The target was acyl carrier protein from Pseudomonas.

Target sequence: MDIKTQIETLLSSFWDKRAQDIIDDPLSTDELGAPLDSISAVDAFVGIDKLVQRKLPVELIIRHGGYNSKVQFITEITDKVLRHLKEQPK

Starting minibinder sequence: MKKYKTKLLYTEFGDDIYFLLEIKSIEDPNNKISLFAKYDKKTKVADATIYDGDDEEIERATMTLKELEDLIEILKNL

In silico complex, binder last:
Amino acid sequence: MDIKTQIETLLSSFWDKRAQDIIDDPLSTDELGAPLDSISAVDAFVGIDKLVQRKLPVELIIRHGGYNSKVQFITEITDKVLRHLKEQPK
Amino acid sequence: MKKYKTKLLYTEFGDDIYFLLEIKSIEDPNNKISLFAKYDKKTKVADATIYDGDDEEIERATMTLKELEDLIEILKNL
Repeated sequence: MDIKTQIETLLSSFWDKRAQDIIDDPLSTDELGAPLDSISAVDAFVGIDKLVQRKLPVELIIRHGGYNSKVQFITEITDKVLRHLKEQPK
Repeated sequence: MKKYKTKLLYTEFGDDIYFLLEIKSIEDPNNKISLFAKYDKKTKVADATIYDGDDEEIERATMTLKELEDLIEILKNL
């Protein structure tokens, strides 16, 4: 299993455990963020850092307003992690 | 006329504490900003950045943890 697939699998599992349903209620004022906020996304890097065996610059990789879909979460983080690994091979 | 909602989150990851303060206009949901900060417990320096709704950097500054906490408190009361 290549590193890209391993990262995507980790992120998919993380999303399924942590993402919150957004209630589409125009009268509700208590919900501000995306289904998965950027602070939750930081927590996903506990596993990603172990997988790639380095401390990734999380603050440069994540979307700071959070993620609106599972596909966005997986695709954006995976692409940025892989790009970082190519630019910083060790 | 306009009202804002705020949400503060934080998490500790290794030697860093990450903070997120989201500020969103109730009247215009596209009018939002995020204060995102990384506090390094070893150096005791916080690196705080404000992002707009398109995840573009508006402003960046370094500060102490106390200064970051004071900034967050000011912004929560807008």

All structures and binding changes described here were computed predictions, not measurements.

## Variant 1: Phe13→Arg

In the starting design, which served as the first running best, Phe13 on the binder's first strand lay against the target's helical residues Val42, Phe45 and Val46. Phe13→Arg rendered the binder neither more nor less potent in the prediction and was not kept. The arginine retained Val42 and Phe45, reached Val58, formed a salt bridge with Asp49 and hydrogen-bonded to the Leu56 backbone. These gains may have been offset by losing Val46 and approaching the like charge of target Lys55.

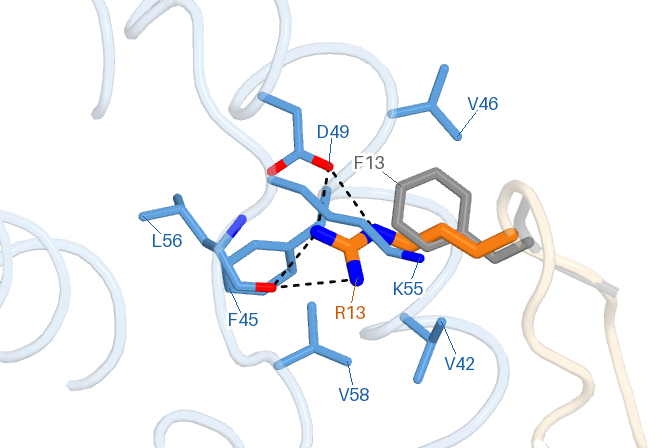
Phe13→Arg beside target Val42, Phe45, Asp49 and Lys55, with the old side chain gray, the new one orange and target residues blue. In every panel, a dashed line is a polar contact in that particular model; the text goes by what most predictions agree on, which may be fewer bonds.

## Variant 2: Phe13→Tyr + Ile26→Lys

This variant added a hydroxyl to the ring at binder position 13 and replaced Ile26, a loop residue with no steady target contact. The predicted effect was weaker binding, and Phe13 and Ile26 stayed. The tyrosine hydrogen-bonded to target Asp49 and touched Phe45 and Lys55, but left both Val42 and Val46. That sacrifice of nonpolar contact was a plausible cost, although Lys26, also clear of the target, could have contributed.

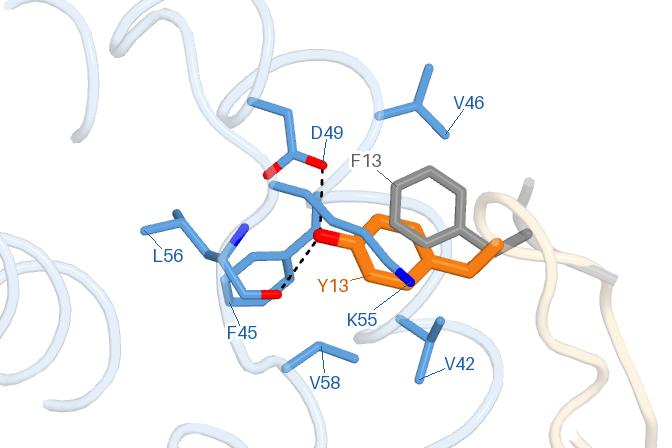
Phe13→Tyr with target Val42, Phe45, Val46, Asp49 and Lys55.

## Variant 3: Phe36→Val

Phe36, on the binder's third strand, nestled among target Ser38, Glu59, Ile62 and His64. It seemed from the prediction that Phe36→Val was highly unfavorable to binding. The variant could not be placed on the target with confidence and was dropped. A short, branched side chain probably could not span the space that the ring had filled.

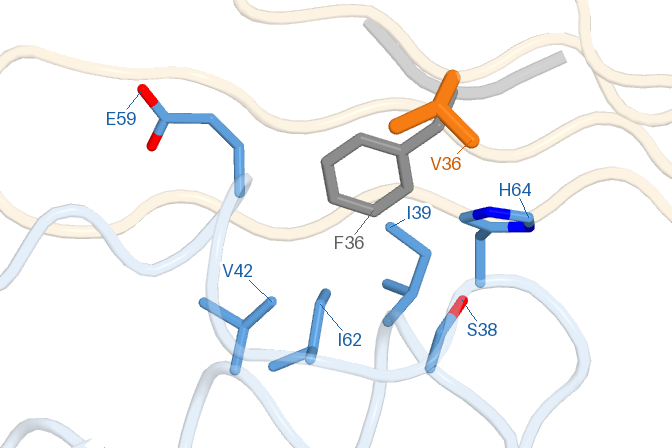
Phe36→Val with target Ser38, Glu59, Ile62 and His64.

## Variant 4: Lys7→His + Glu22→Pro

Binder Lys7, on the first strand, rested on target loop residue Leu32, while Glu22, on the second, only grazed Leu32, Gly33 and Gly65. The pair likely disfavored complex formation and was set aside. The binder shifted: His7 hydrogen-bonded to target Glu31, Pro22 met Leu32, and binder Lys5 lost its packing against Thr29 and Leu32. Proline lacks the backbone NH used in strand pairing and may have disturbed the sheet, but neither replacement was tested alone.

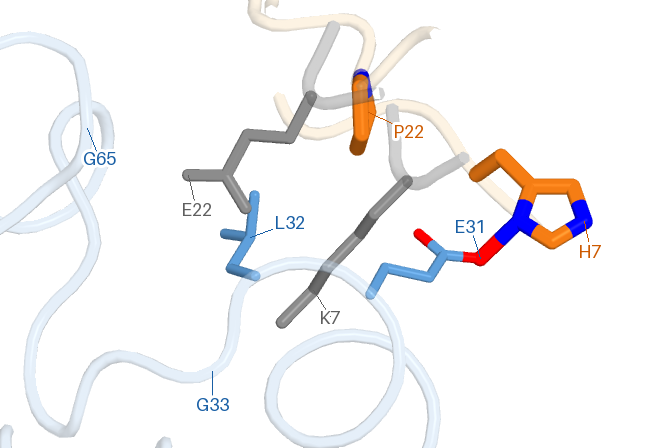
Lys7→His + Glu22→Pro near target Glu31, Leu32 and Gly33.

## Variant 5: Lys7→Ile + Phe36→Lys

Here the binder exchanged Lys7, its contact with target Leu32, for a hydrophobic residue, and the Phe36 ring beside target Ile62 and His64 for a charged chain. Together these rendered the binder far less potent in the prediction, and neither was kept. No reliable binding arrangement emerged. Loss of the ring could have sufficed, given variant 3, so little could be learned about Ile7.

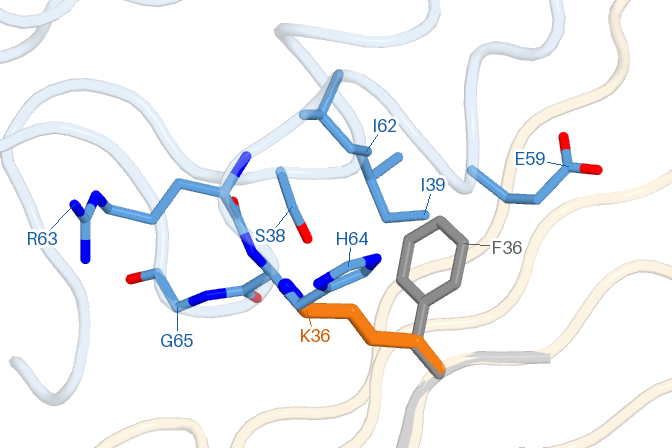
Phe36→Lys, laid onto the earlier design's pose, with target Ser38, Glu59, Ile62 and His64.

## Variant 6: Glu22→Lys + Lys24→Arg

Both positions lay on the binder's second strand near target Leu32, which Glu22 brushed and Lys24 leaned on. The likely effect of the pair was that modelled binding weakened, so the running best stood. Lys22 hydrogen-bonded to the Leu32 backbone and touched Gly33, and Arg24 kept the Leu32 contact. However, binder Lys5 and Lys7 came away from Leu32, and binder Asp55 from target Arg63. The new contacts may simply have displaced more useful ones.

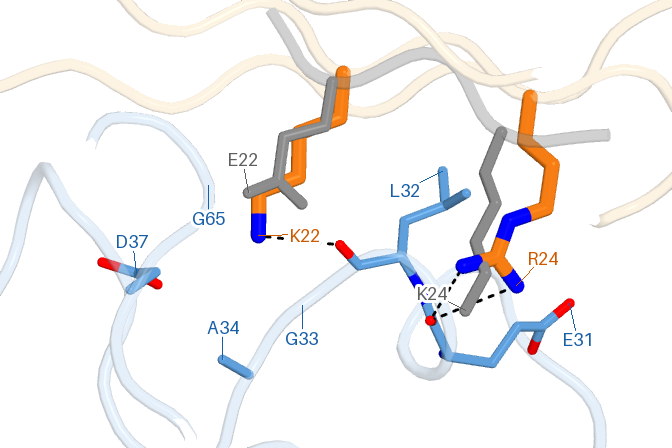
Glu22→Lys + Lys24→Arg near target Glu31, Leu32 and Gly33.

## Variant 7: Phe36→Tyr

This replacement added only a hydroxyl to the binder ring lying among target Ser38, Glu59, Ile62 and His64. Placed in the running best, it seemed strongly unfavorable to predicted binding and was rejected. The complex had no dependable structure to inspect. One possibility was that the hydroxyl pointed into an enclosed spot without a hydrogen-bonding partner.

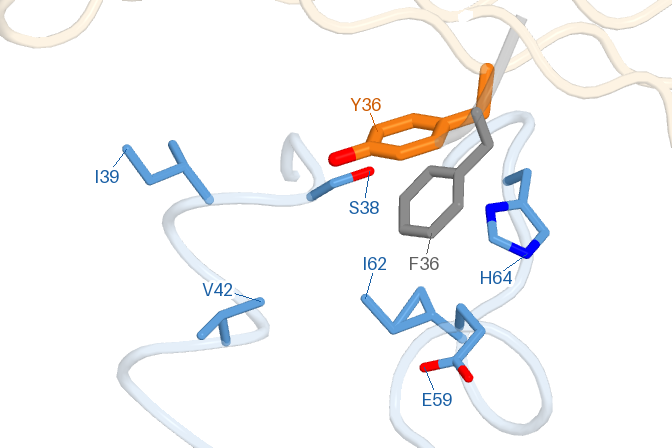
Phe36→Tyr with target Ser38, Val42, Glu59, Ile62 and His64.

## Variant 8: Phe36→Arg + Tyr51→Asn

Binder Phe36 and Tyr51 both touched target His64, and Tyr51, on the fourth strand, also hydrogen-bonded to it. Replacing the two likely disfavored complex formation severely, and both rings were retained. The prediction settled on no convincing arrangement. Flexible or small polar groups presumably supported His64 poorly, though the separate cost of each was unknown.

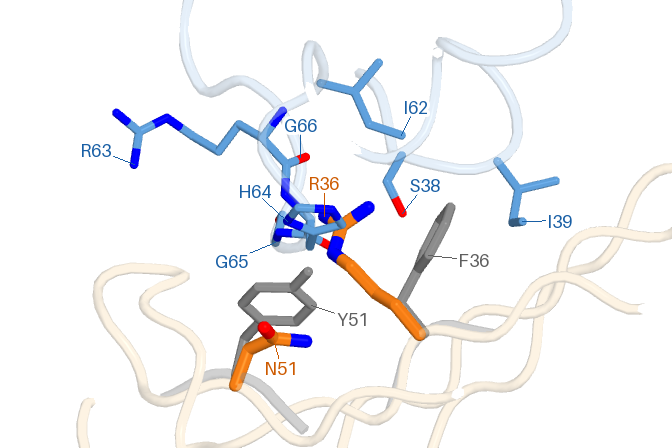
Phe36→Arg + Tyr51→Asn, laid onto the earlier design's pose, near target Ile62, Arg63 and His64.

## Variant 9: Phe36→Tyr + Tyr51→Leu

The same binder rings flanking target His64 were replaced, this time by an aromatic and an aliphatic residue. The pair rendered the binder much less potent in the model and was discarded. Again the binder's placement was uncertain. Leucine could not supply the hydrogen bond of Tyr51, but Tyr36 alone had already caused a large predicted loss, so the variant showed only that Leu51 did not rescue it.

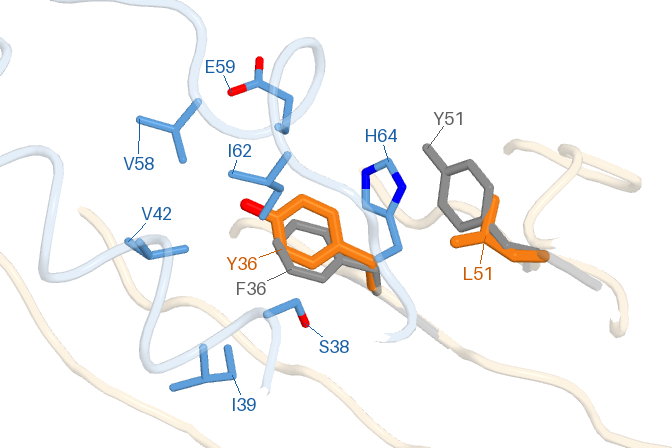
Phe36→Tyr + Tyr51→Leu, laid onto the earlier design's pose, near target Glu59, Ile62 and His64.

## Variant 10: Thr11→Ser + Phe13→Arg

Binder Thr11 touched target Ile39 and Val42 and hydrogen-bonded to Asp43, while Phe13 covered Val42, Phe45 and Val46 farther along that helix. The expected effect of replacing both was weaker binding, and the running best was unchanged. Arg13 made much the same contacts as in variant 1. Ser11 kept the Asp43 hydrogen bond but lost Ile39 and Val42. Because Arg13 alone had been about neutral, the comparison pointed to threonine's methyl group as useful nonpolar contact.

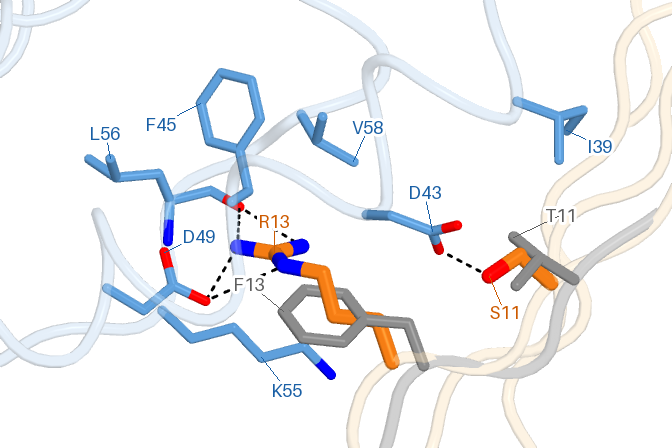
Thr11→Ser + Phe13→Arg with target Ile39, Asp43, Phe45 and Asp49.

## Variant 11: Thr11→Phe + Phe13→Leu

This variant put a ring in place of binder Thr11, the hydrogen-bond partner of target Asp43, and a smaller hydrophobe in place of Phe13 on the adjacent nonpolar patch. The combination seemed unfavorable to binding in the prediction and was not adopted. Leu13 preserved the contacts with Val42, Phe45 and Val46. Phe11 touched Val42, Asp43 and Val46 but lost Ile39 and the hydrogen bond, and binder Asp55 loosened its hold on target Arg63 and His64. Extra bulk perhaps made a poor substitute for threonine's mixed character, though Leu13 may have shared the cost.

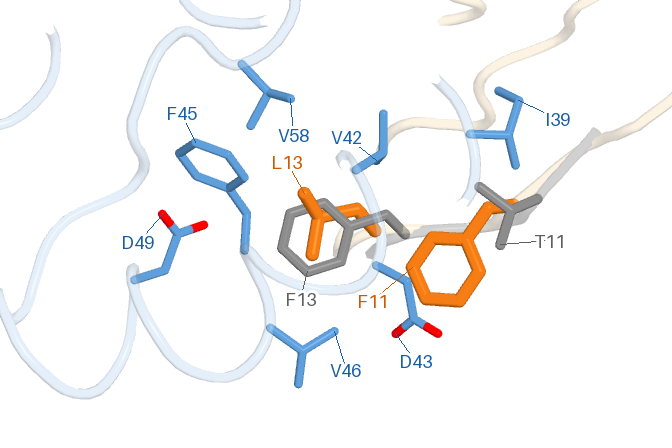
Thr11→Phe + Phe13→Leu with target Ile39, Val42, Asp43, Phe45 and Val46.

## Variant 12: Phe36→Trp

Binder Phe36, bordered by target Ser38, Glu59, Ile62 and His64, was enlarged to an indole. Phe36→Trp likely disfavored complex formation, though less severely than the other replacements at this position, and was not kept. Trp36 retained Glu59, Ile62 and His64, reached Ile39 and hydrogen-bonded to Ser38. Meanwhile binder Lys5 slipped off target Thr29, and Lys7 off Leu32. The site apparently accommodated a larger ring at some cost elsewhere, so size alone did not explain the result with tyrosine.

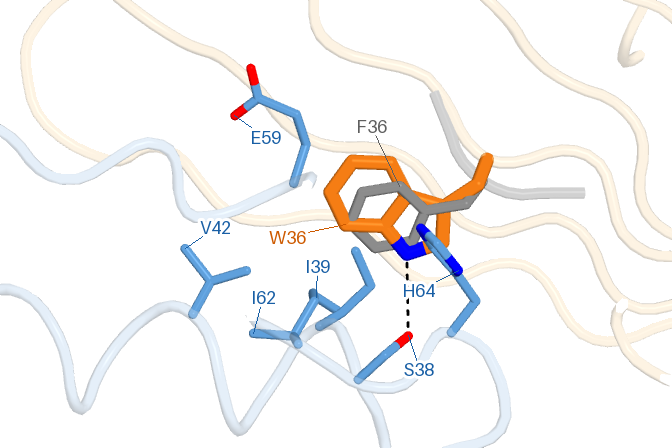
Phe36→Trp with target Ser38, Ile39, Glu59, Ile62 and His64.

## Variant 13: Leu20→Asn

Leu20, on the binder's second strand, rested against target Ile39. Leu20→Asn rendered the binder more potent in the prediction, and the variant became the running best. Asparagine still touched Ile39 and added hydrogen bonds to target Ser38 and the His64 backbone. Binder Ser34 also gained a hydrogen bond to that backbone, although Lys5 lost its packing on target Thr29. An amide of roughly leucine's size probably suited this spot because it satisfied nearby polar groups without surrendering the packing.

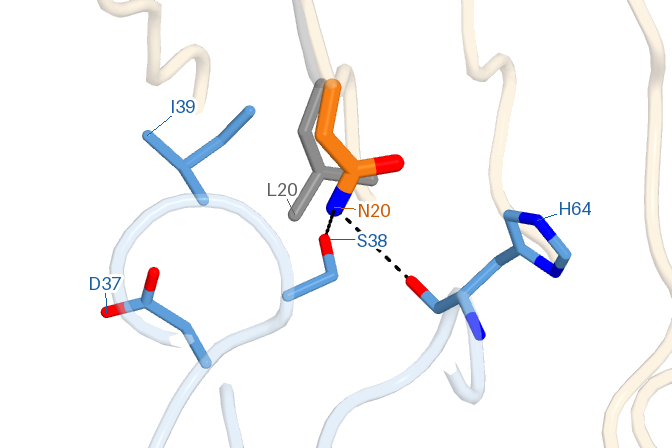
Leu20→Asn with target Asp37, Ser38, Ile39 and His64.

## Variant 14: Leu9→Arg + Tyr10→Ser

On the binder's first strand, Leu9 lay against target Asp37 and Ile39, while Tyr10 made only glancing contact with Ile39. The predicted effect of the pair was stronger binding, and both joined Asn20 in the running best. Arg9 kept leucine's contacts, formed a salt bridge with Asp37 and hydrogen-bonded to Ser40, despite approaching the like charge of target Arg18. Ser10 remained marginal to the interface. Charge pairing with Asp37 was the most visible explanation, but the two replacements were not separated.

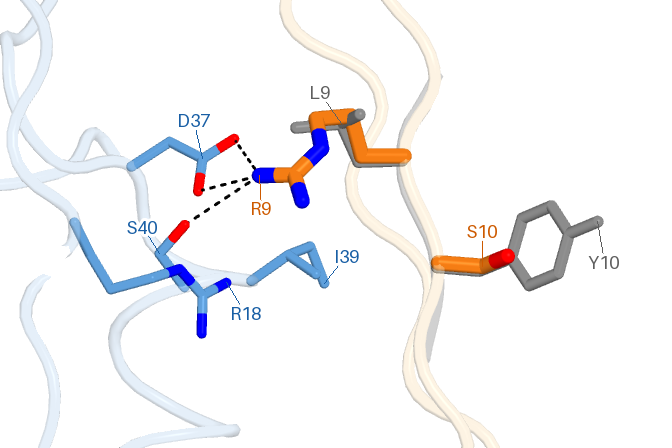
Leu9→Arg + Tyr10→Ser with target Arg18, Asp37, Ile39 and Ser40.

## Variant 15: Tyr18→His

In the running best, Tyr18 on the binder's second strand bridged target Val42 and Val58. It seemed that Tyr18→His was markedly unfavorable to predicted binding, and tyrosine stayed. Histidine reached Val42 but not Val58, and binder Arg9 lost its hydrogen bond to target Ser40. The smaller, more polar ring was probably a poor cover for the two valines.

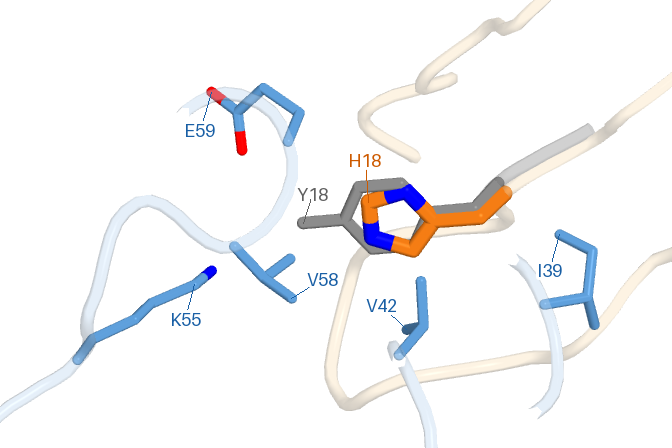
Tyr18→His with target Ile39, Val42 and Val58.

## Variant 16: Arg9→Ile + Glu22→Leu

Two charged binder residues became hydrophobic: Arg9, which paired with target Asp37 and Ser40, and Glu22, which skimmed Leu32, His64 and Gly65. The change likely disfavored complex formation greatly and was not carried forward. Ile9 still touched Asp37 and Ile39 but offered neither salt bridge nor hydrogen bond. Leu22 settled on Leu32, while binder Tyr18 lost target Val58. The result was consistent with a role for arginine's polar contacts, although Leu22 could also have been costly.

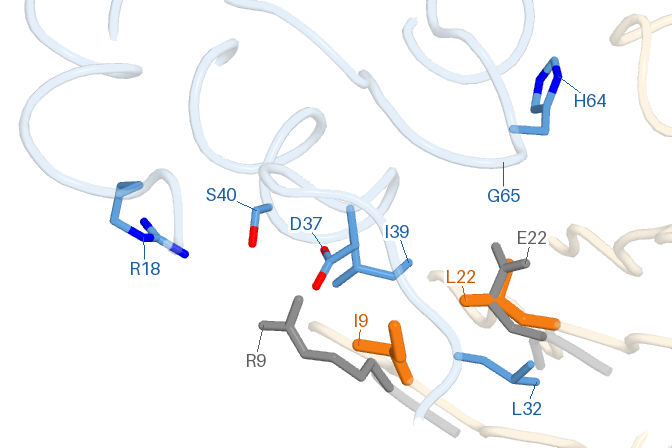
Arg9→Ile + Glu22→Leu with target Leu32, Asp37, Ile39 and Ser40.

## Variant 17: Tyr18→Phe + Ser34→Asn

Binder Tyr18 lay on target Val42 and Val58, and Ser34, on the third strand, hydrogen-bonded to the target's His64 backbone. Replacing both rendered the binder more potent in the prediction, giving a new running best. Phe18 kept both valines, and Asn34 leaned on His64 in place of the hydrogen bond. Binder Asn20 lost its bond to target Ser38, Arg9 its packing on Asp37, and Lys24 its contact with Leu32. A fully nonpolar ring may have suited the valines, but the contacts did not explain the gain or assign it to either replacement.

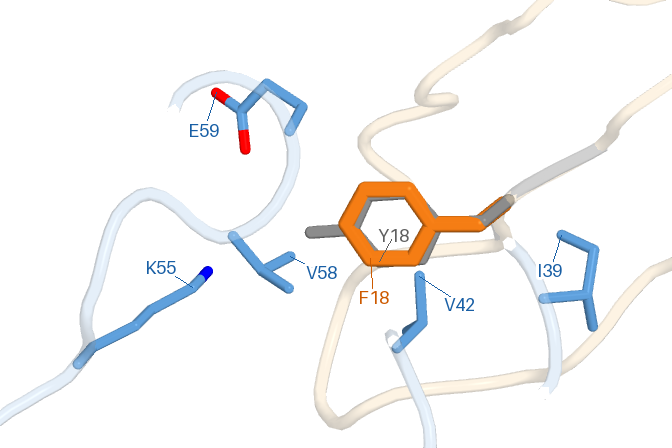
Tyr18→Phe with target Ile39, Val42 and Val58.

## Variant 18: Phe13→Lys

Binder Phe13 still covered target Val42, Phe45 and Val46. The likely effect of Phe13→Lys was that computed binding became neither stronger nor weaker, and phenylalanine remained. Lysine lay along the same residues and formed a salt bridge with target Asp49. As with arginine, a long chain with a charged tip apparently compensated for the ring without improving on it.

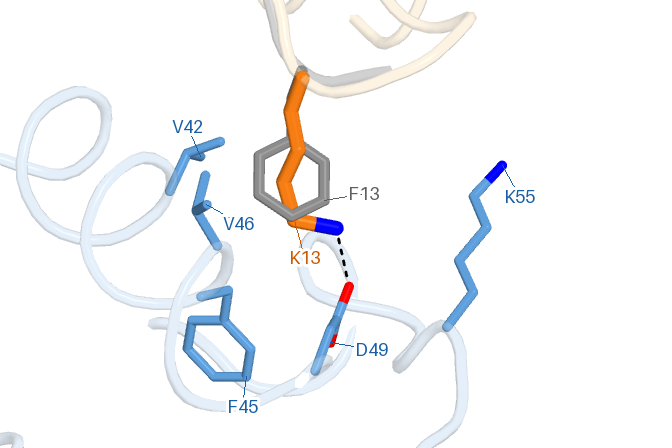
Phe13→Lys with target Val42, Phe45, Val46 and Asp49.

## The final design

The best design overall was variant 17, carrying Leu9→Arg + Tyr10→Ser + Tyr18→Phe + Leu20→Asn + Ser34→Asn. It was predicted to bind far better than the starting design, with a confidently modelled interface.

Final sequence: MKKYKTKLRSTEFGDDIFFNLEIKSIEDPNNKINLFAKYDKKTKVADATIYDGDDEEIERATMTLKELEDLIEILKNL

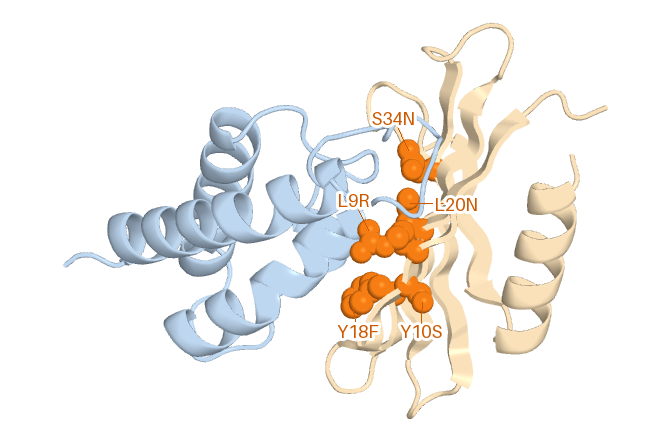
The whole final complex, with the target pale blue, the binder pale orange and side chains that differ from the start as orange spheres.

The predictions favored a binder sheet that covered the target's nonpolar surface and met the polar groups around it. Binder position 36 was especially demanding: phenylalanine suited the site beside target Ile62 and His64 better than every alternative tried. Position 18 favored a six-membered aromatic ring across target Val42 and Val58, and position 11 a threonine that combined packing with a hydrogen bond to Asp43. Position 13 accepted phenylalanine, or a long basic residue that kept Val42 and Phe45 while reaching Asp49.

At the polar margins, the favored designs had asparagine at binder position 20, beside target Ile39, and arginine at position 9, paired with target Asp37. Binder Asn34, Tyr51 and Asp55 gathered around target His64, while binder Lys5, Asp16 and Lys38 formed salt bridges with target Asp30, Lys55 and Glu59, respectively, though their individual worth was untested.

The predictions argued against replacing binder Phe36, putting histidine at position 18 or trimming Thr11. Paired replacements that removed the polar group at position 9 or 11, or brought position 22 onto target Leu32, also fared poorly. New hydrogen bonds appeared to help most when existing packing was preserved.